The target was phosphoglycolate phosphatase from Coriobacteriales, an enzyme that removes the phosphate from 2-phosphoglycolate. The sequence used, which may represent a single domain, was: MALTGVDVTGRRLVIFDFDGTLADTIPAITATARTVLLGHGLAEDELGDLLRLVGPPFPQAYSLVYGFSPEEAMQITREYREIYHGLGVAAWPLFDGVRELLEDLRAAGRLTAVASSKRGFMVERALEDNGVSALFDVRRGKPSDGEVAKATTIAQVLDDLGLSAADAVMVGDRYHDVEAASACGMPCVGVTYGGAAAPGELEGAGACAVAATVDELRRVLLGS

The site comprised two largely helical patches, one uncharged and rich in proline, the other combining glutamates with a tyrosine and several small residues. All structures and binding effects described here were predicted by computation, and none was measured.

The starting design was a minibinder of 64 residues: DDDDDDDDRKKLQRFTMRIKILIDKIRMALVNIIFNGSATAEDLEEIRQYLEEIEELLKKIEAL

Co-folded model of the target and the binder:
Amino acid sequence: MALTGVDVTGRRLVIFDFDGTLADTIPAITATARTVLLGHGLAEDELGDLLRLVGPPFPQAYSLVYGFSPEEAMQITREYREIYHGLGVAAWPLFDGVRELLEDLRAAGRLTAVASSKRGFMVERALEDNGVSALFDVRRGKPSDGEVAKATTIAQVLDDLGLSAADAVMVGDRYHDVEAASACGMPCVGVTYGGAAAPGELEGAGACAVAATVDELRRVLLGS
Amino acid sequence: DDDDDDDDRKKLQRFTMRIKILIDKIRMALVNIIFNGSATAEDLEEIRQYLEEIEELLKKIEAL
């Protein structure tokens, strides 16, 4: 639902986050993190809500949530990635209705892009596994394991297409997406259908609208 | 009336959630300082800006 007077139905470019926005990846992310954390001295009852690891960058998330030293957080991250990169297509299925949304956006003449904190090769693989790579004009993730701000990735998408922030709207499921869009000077539509955001999180970060379903997201982006 | 109470309730939720996000950003900034082994003037200014925004949000809550 729209939270401000910002109308995004006329934006030439729609930029999507991947995890929790296009694809229902949170179960695989949290299951993988659980496996590694249990191997690093946490008992099951010490894990708490693993959704706290979804959003902030690795390795820092492990220090943030559990107090691991930088060295151990980096080791946990290496082990996590070995497991995660070995998973198959069942780990990144699209949310119901996302393929149709992308098709509708493109039929309406909109450009579409991915800007993700996920490694770029994994973004490409996940999109290819779902058969939707051709539905994006630009597909960007991070180029290496180093920390890259999401605002940098969004700026790269704009540069790839020769567009400005005034041409675009971001779609994301966590406050990080809203803030990265704001840093680039564009509005962000928040989505909650993936379940990662706390109640009020996206509104508190300044999302211009929040959609609880892919159908609501369609209405916000296309006006119908 | 009831509509005014609902607007204030929604504003309170929005302001308190923004404060929670700012606290998370401060915590992450501290984690990054630990990872880097040093705190730059820019790191400290970032944290100061978050704290100033929290104070401003508290004033907005008081005005509800």

Its first helix spanned both patches. Binder residues M17, R18, I21 and K25 faced the target's Y175, E179 and G200–A205 segment, while binder residues R27, M28, V31, I34 and F35 lay against the target's surface between P59 and P70.

## Variant 1

M17G/K20W/M28L was predicted to strengthen binding greatly relative to the starting design, and it became the current lead. The binder's M17 had rested on the target's G200, E201 and G204, whereas glycine only grazed this segment. At binder position 20, a lysine without a stable partner gave way to a tryptophan lying on the target's A198, and L28 met the target's P57 and Q60 where methionine had met Q60 and L64.

Elsewhere, the binder's Q13 reached the target's E203 and its D24 formed a hydrogen bond to the target's Y175, although its R27 lost a backbone hydrogen bond and its K25 some packing. Removing the side chain at position 17 may have let the helix settle closer, but the three contributions could not be separated.

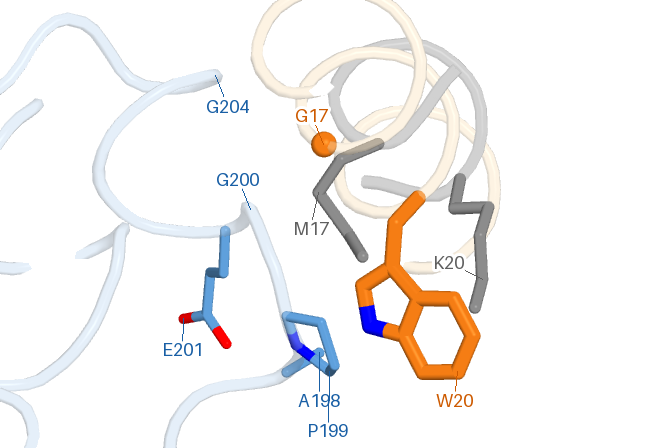
M17G and K20W beside target residues A198, P199, G200, E201 and G204, with old side chains in gray, new ones in orange and the target's residues in blue. Each close-up shows one of several predicted models, with close polar atoms joined by dashes; the text counts only contacts that most of the models share.

## Variant 2

Predicted affinity fell sharply with R18K/I21K/R27D/N32D, and the variant was discarded. It could not be placed reliably on the target, so only the former contacts offered clues. The binder's I21 had been nestled among the target's Y175, E201 and A205, where a charged side chain might be costly to bury. The two new aspartates also replaced residues that had engaged the target's L64 and Q60.

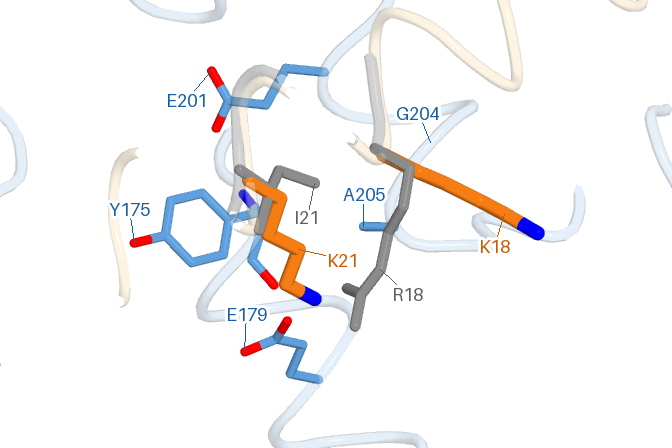
I21K and R18K, superimposed on the earlier design's pose, near target residues Y175, E179, E201, G204 and A205.

## Variant 3

Q13T/F35W was predicted to improve binding, and both substitutions were carried forward. Threonine, like glutamine before it, lay against the target's E203. Tryptophan preserved the phenylalanine's contacts with the target's P59, Q60, S63 and P70, extended to A73 and M74, and hydrogen-bonded to S63. A larger ring bearing an NH donor plausibly suited this mostly nonpolar patch, although the threonine may have shared in the gain. The binder's N32 meanwhile lost its hydrogen bond to the target's Q60.

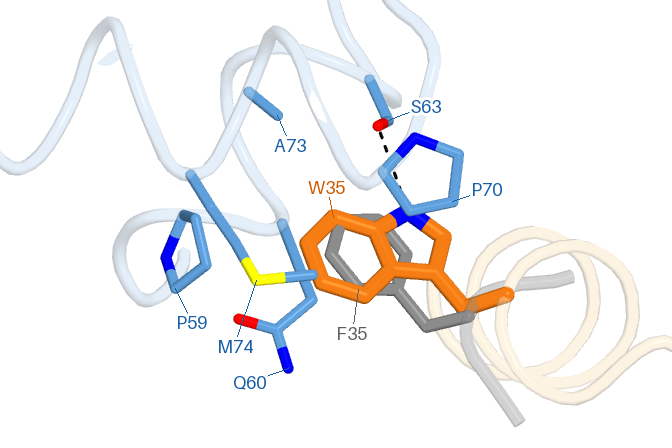
F35W among target residues P59, Q60, S63, P70, A73 and M74.

## Variant 4

R14A/W35F was predicted to be tolerated, with no clear gain, so the current lead was kept. Phenylalanine gave up the target's A73 and M74 and the hydrogen bond to S63. In return, the binder's A14 settled against the target's E203, and binder residues N32 and I34 recovered contacts with the target's Q60 and P70, respectively. Either these changes offset one another or the tryptophan's additional reach was worth little.

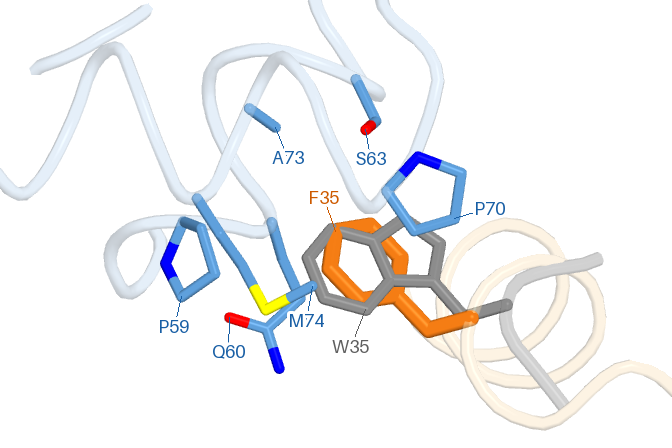
W35F with target residues P59, Q60, S63, P70, A73 and M74.

## Variant 5

R18I/I21E/D24L was predicted to be severely damaging. No dependable model of the complex emerged. The substitutions removed the side chains that had formed a salt bridge with the target's E179 and a hydrogen bond with its Y175. They also put a charge at binder position 21 again, this time one likely to be repelled by the target's E201.

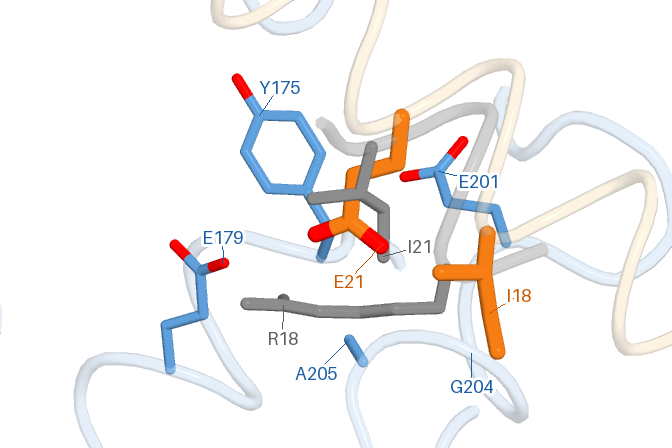
I21E and R18I near target residues Y175, E179, E201, G204 and A205.

## Variant 6

With D7R/K10Q/R14K/R27Q, predicted affinity rose, and this variant became the current lead. The contacts did not account for the gain. Binder position 7 remained without a stable partner, Q10 only brushed the target's M1, and K14 was as loosely associated with the target's E203 and G204 as arginine had been. The binder's Q27 made less contact with the target's L64 than its predecessor.

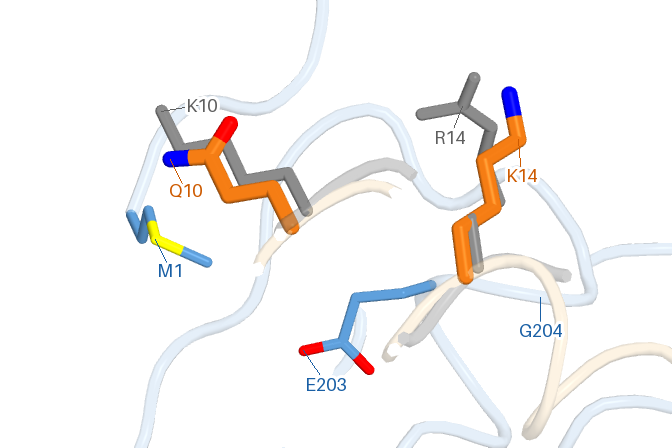
R14K and K10Q with target residues M1, E203 and G204.

## Variant 7

Q10M/R18Y/V31Q was predicted to weaken binding greatly. The methionine remained peripheral, while tyrosine stayed on the target's G204 but could not replace the salt bridge to E179. Glutamine retained the valine's contact with the target's L64 but not with Q60, and the binder's W35, a turn away, lost its hold on the target's S63. A longer, polar residue at position 31 may therefore have unsettled this end of the helix.

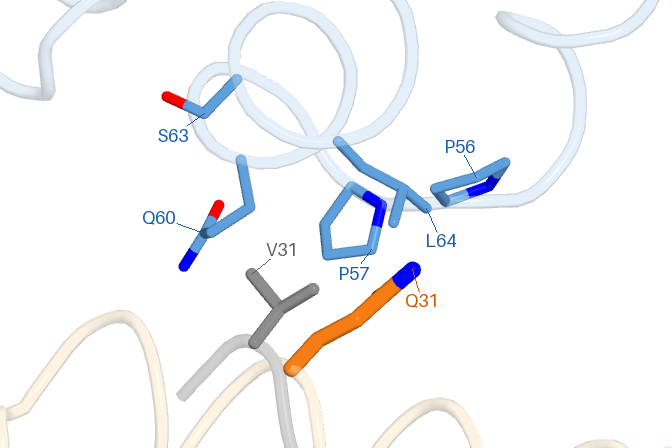
V31Q beside target residues P56, P57, Q60, S63 and L64.

## Variant 8

D6E/R18Q/I34Q left predicted affinity essentially unchanged and was not adopted. Binder position 6 stayed out of the interface, and Q34 only skimmed the target's S63, F68 and P70. The binder's Q18 kept contact with the target's G204 while losing the salt bridge to E179, and its W20 and I21 shed some packing. The salt bridge from position 18 thus appeared dispensable, at least with glutamine in its place.

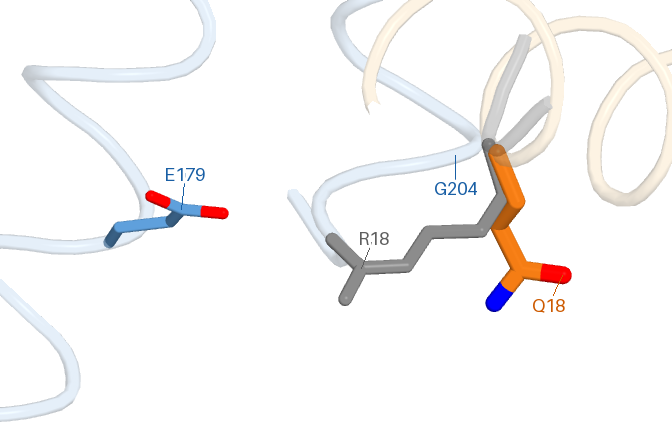
R18Q with target residues E179 and G204.

## Variant 9

A large fall in predicted affinity followed K14R/R18Y/K25E. Both binder salt bridges to the target's E179 disappeared, and the new glutamate, although hydrogen-bonded to the target's Y175, brought a negative charge close to E179. Exchanging attraction for repulsion was a likely cause. Neither the contact of the binder's R14 with the target's E203 nor a new salt bridge from the binder's D24 to the target's R174 made up the loss.

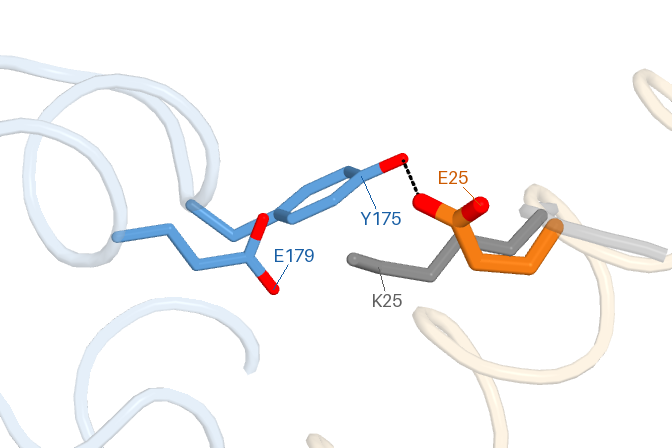
K25E beside target residues Y175 and E179.

## Variant 10

K14R/R18V/L28N was predicted to impair binding severely. Arginine again lay on the target's E203, and valine touched its G204 with no charge to offer E179. The binder's L28 had covered the target's P57 and Q60, whereas asparagine left both and made only glancing contact with Y175. Proline presents a nonpolar ring, so losing leucine probably mattered, although the other substitutions could also have contributed.

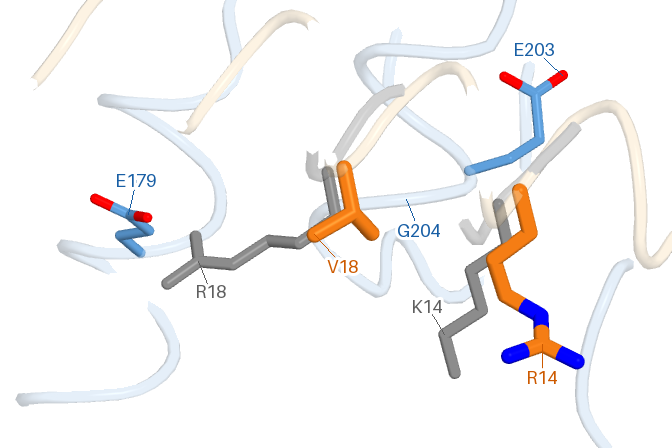
K14R and R18V near target residues E179, E203 and G204.

## Variant 11

For T13E/G17Y/Q27R/W35Y, predicted affinity fell steeply. The binder's position on the target became uncertain, leaving any explanation tentative. Tyrosine at position 17 may have been too bulky for the space that glycine occupied beside the target's P199–G204 segment. In addition, the binder's E13 introduced an acid where threonine had touched the target's E203, and Y35 offered a smaller ring than tryptophan.

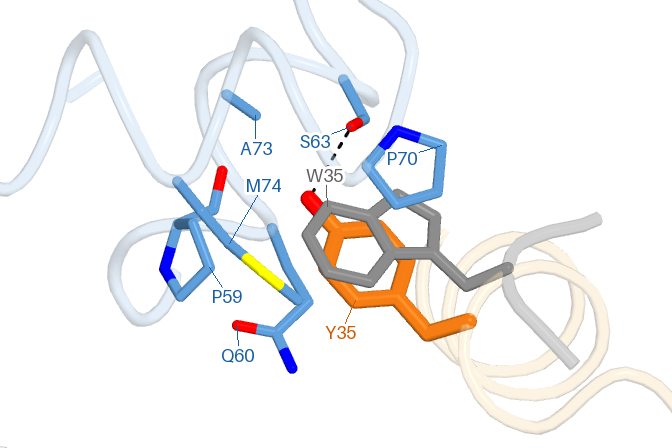
W35Y with target residues P59, Q60, S63, P70, A73 and M74.

## Variant 12

R18N/W20K was predicted to weaken binding. In the current lead, the binder's W20 spread over the target's Y175, A198 and E201, but lysine scarcely reached A198, and the binder's D24 lost its hydrogen bond to the target's Y175. Asparagine also gave up the salt bridge to the target's E179. Because that loss had been tolerated with glutamine, removal of the broad aromatic surface seemed the likelier cause.

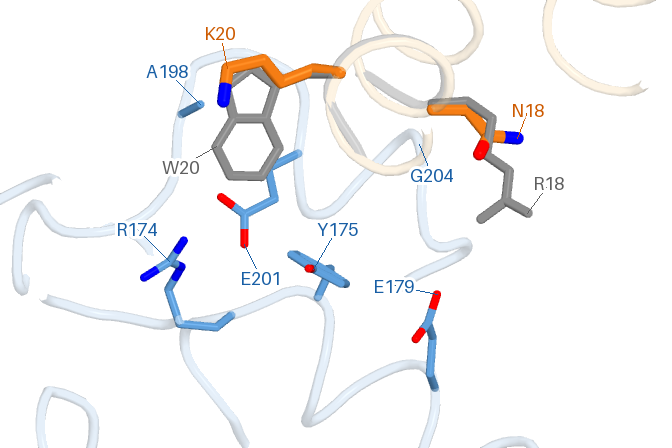
W20K and R18N among target residues R174, Y175, E179, A198, E201 and G204.

## Variant 13

The combination G17R/R18H/K25F was predicted to be highly damaging. It yielded no trustworthy bound arrangement. A long side chain at position 17 may have crowded the target's backbone, while neither the mostly neutral histidine nor phenylalanine was suited to replace the positive charges that had paired with the target's E179.

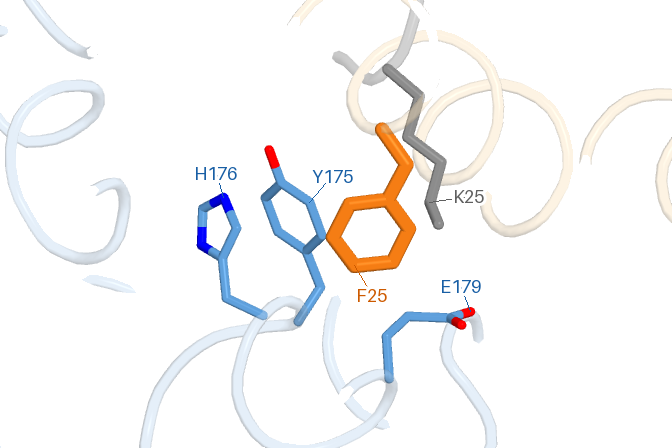
K25F beside target residues Y175, H176 and E179.

## Variant 14

T13Q/K14R/K25N was predicted to impair binding greatly. The binder's Q13 and R14 both contacted the target's E203, with Q13 also reaching the target's G200. Asparagine hydrogen-bonded to the target's Y175 but lacked the lysine's packing on that ring and its salt bridge to E179. Since Q13 and R14 had both been present in an earlier lead, suspicion fell mainly on position 25, although reverting them may also have undone earlier gains.

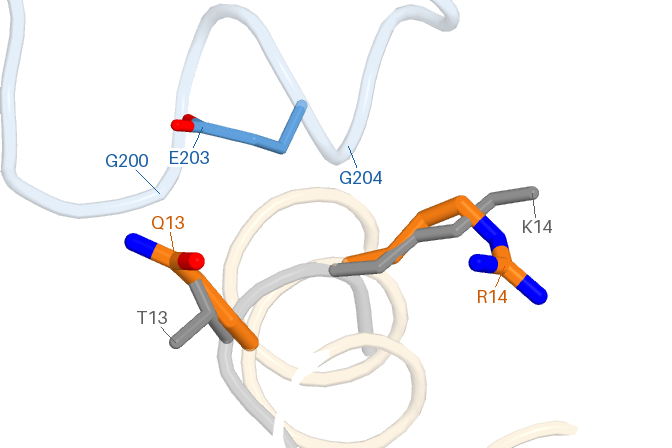
T13Q and K14R with target residues G200, E203 and G204.

## Variant 15

Predicted affinity held roughly steady with D1G/K14A/R18Q/I34R, and the current lead was retained. The binder's G1 had no lasting contact, A14 rested on the target's E203, and R34 hydrogen-bonded to the backbone of the target's S63. Glutamine at position 18 again forfeited the salt bridge to the target's E179 without an evident penalty, although the new contacts may have compensated.

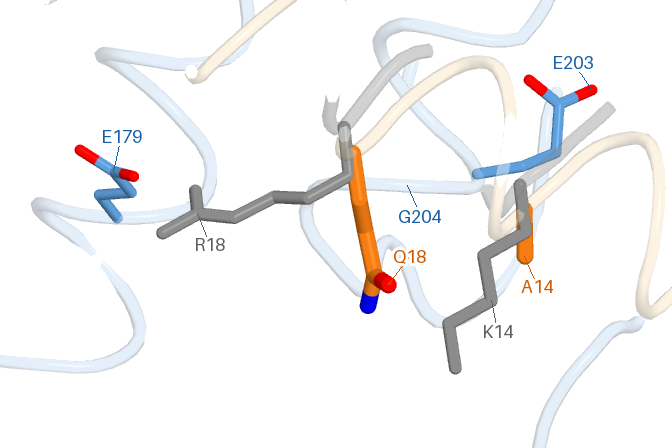
R18Q and K14A near target residues E179, E203 and G204.

## Variant 16

T13Q/G17T/L28R/V31I lowered predicted affinity drastically. No binding geometry could be assigned with confidence. As with tyrosine and arginine, threonine in place of the binder's G17 accompanied the loss of a defined complex, suggesting little room there. Arginine at position 28 may also have been a poor replacement for leucine against the target's P57.

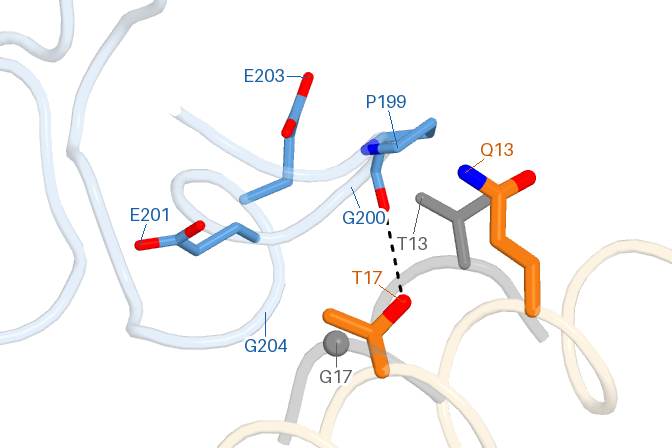
G17T and T13Q beside target residues P199, G200, E201, E203 and G204.

## Variant 17

K14R/W20I/Q27R/W35F was predicted to be damaging. Isoleucine only grazed the target's A198 and P199, abandoning Y175 and E201, while phenylalanine lost the target's A73 and M74 and the hydrogen bond to S63. The arginines gained contact with the target's E203 and L64, but this did not suffice. Given that W35F had been tolerated in variant 4, the loss of the binder's W20 was the more probable cause.

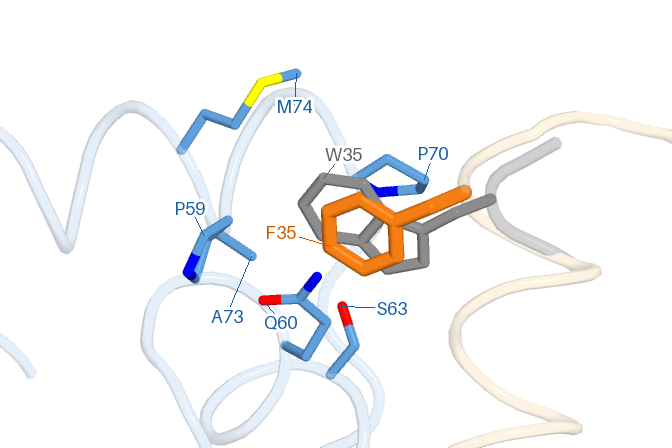
W35F against target residues P59, Q60, S63, P70, A73 and M74.

## The final design and the target's preferences

The best design overall was variant 6, which was predicted to bind far more strongly than the starting design. It carried D7R/K10Q/Q13T/R14K/M17G/K20W/R27Q/M28L/F35W, giving the sequence: DDDDDDRDRQKLTKFTGRIWILIDKIQLALVNIIWNGSATAEDLEEIRQYLEEIEELLKKIEAL

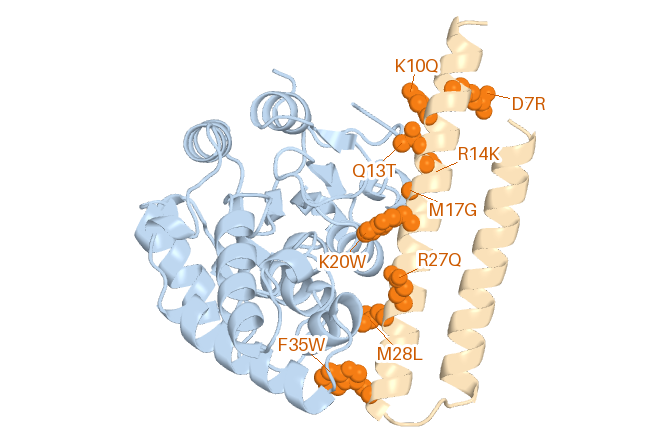
The final complex, with the target in pale blue, the binder in pale orange and the side chains that differ from the start as orange spheres.

Although no substitution was examined alone, the predictions favored a helix gripping both patches. Around the target's Y175 and A198–A205 segment, they favored glycine at binder position 17, a broad aromatic at 20 and a branched hydrophobic residue at 21, supported by threonine at 13 and a hydrogen-bonding aspartate at 24. The target's E179 was best met by lysine at binder position 25, whereas position 18 accepted either arginine or glutamine. On the patch from the target's P57 to M74, the preference was for nonpolar binder residues: leucine at 28, valine at 31 and tryptophan at 35, with phenylalanine a plausible alternative there.

The changes to avoid, according to the predictions, were added bulk at binder position 17, a smaller side chain at 20, charge at 21, loss or reversal of the positive charge at 25, and polar residues at 28 or 31. Restoring arginine at 14, or replacing R18 with any tested residue other than glutamine, also consistently accompanied weaker predicted binding, though always alongside other suspect substitutions.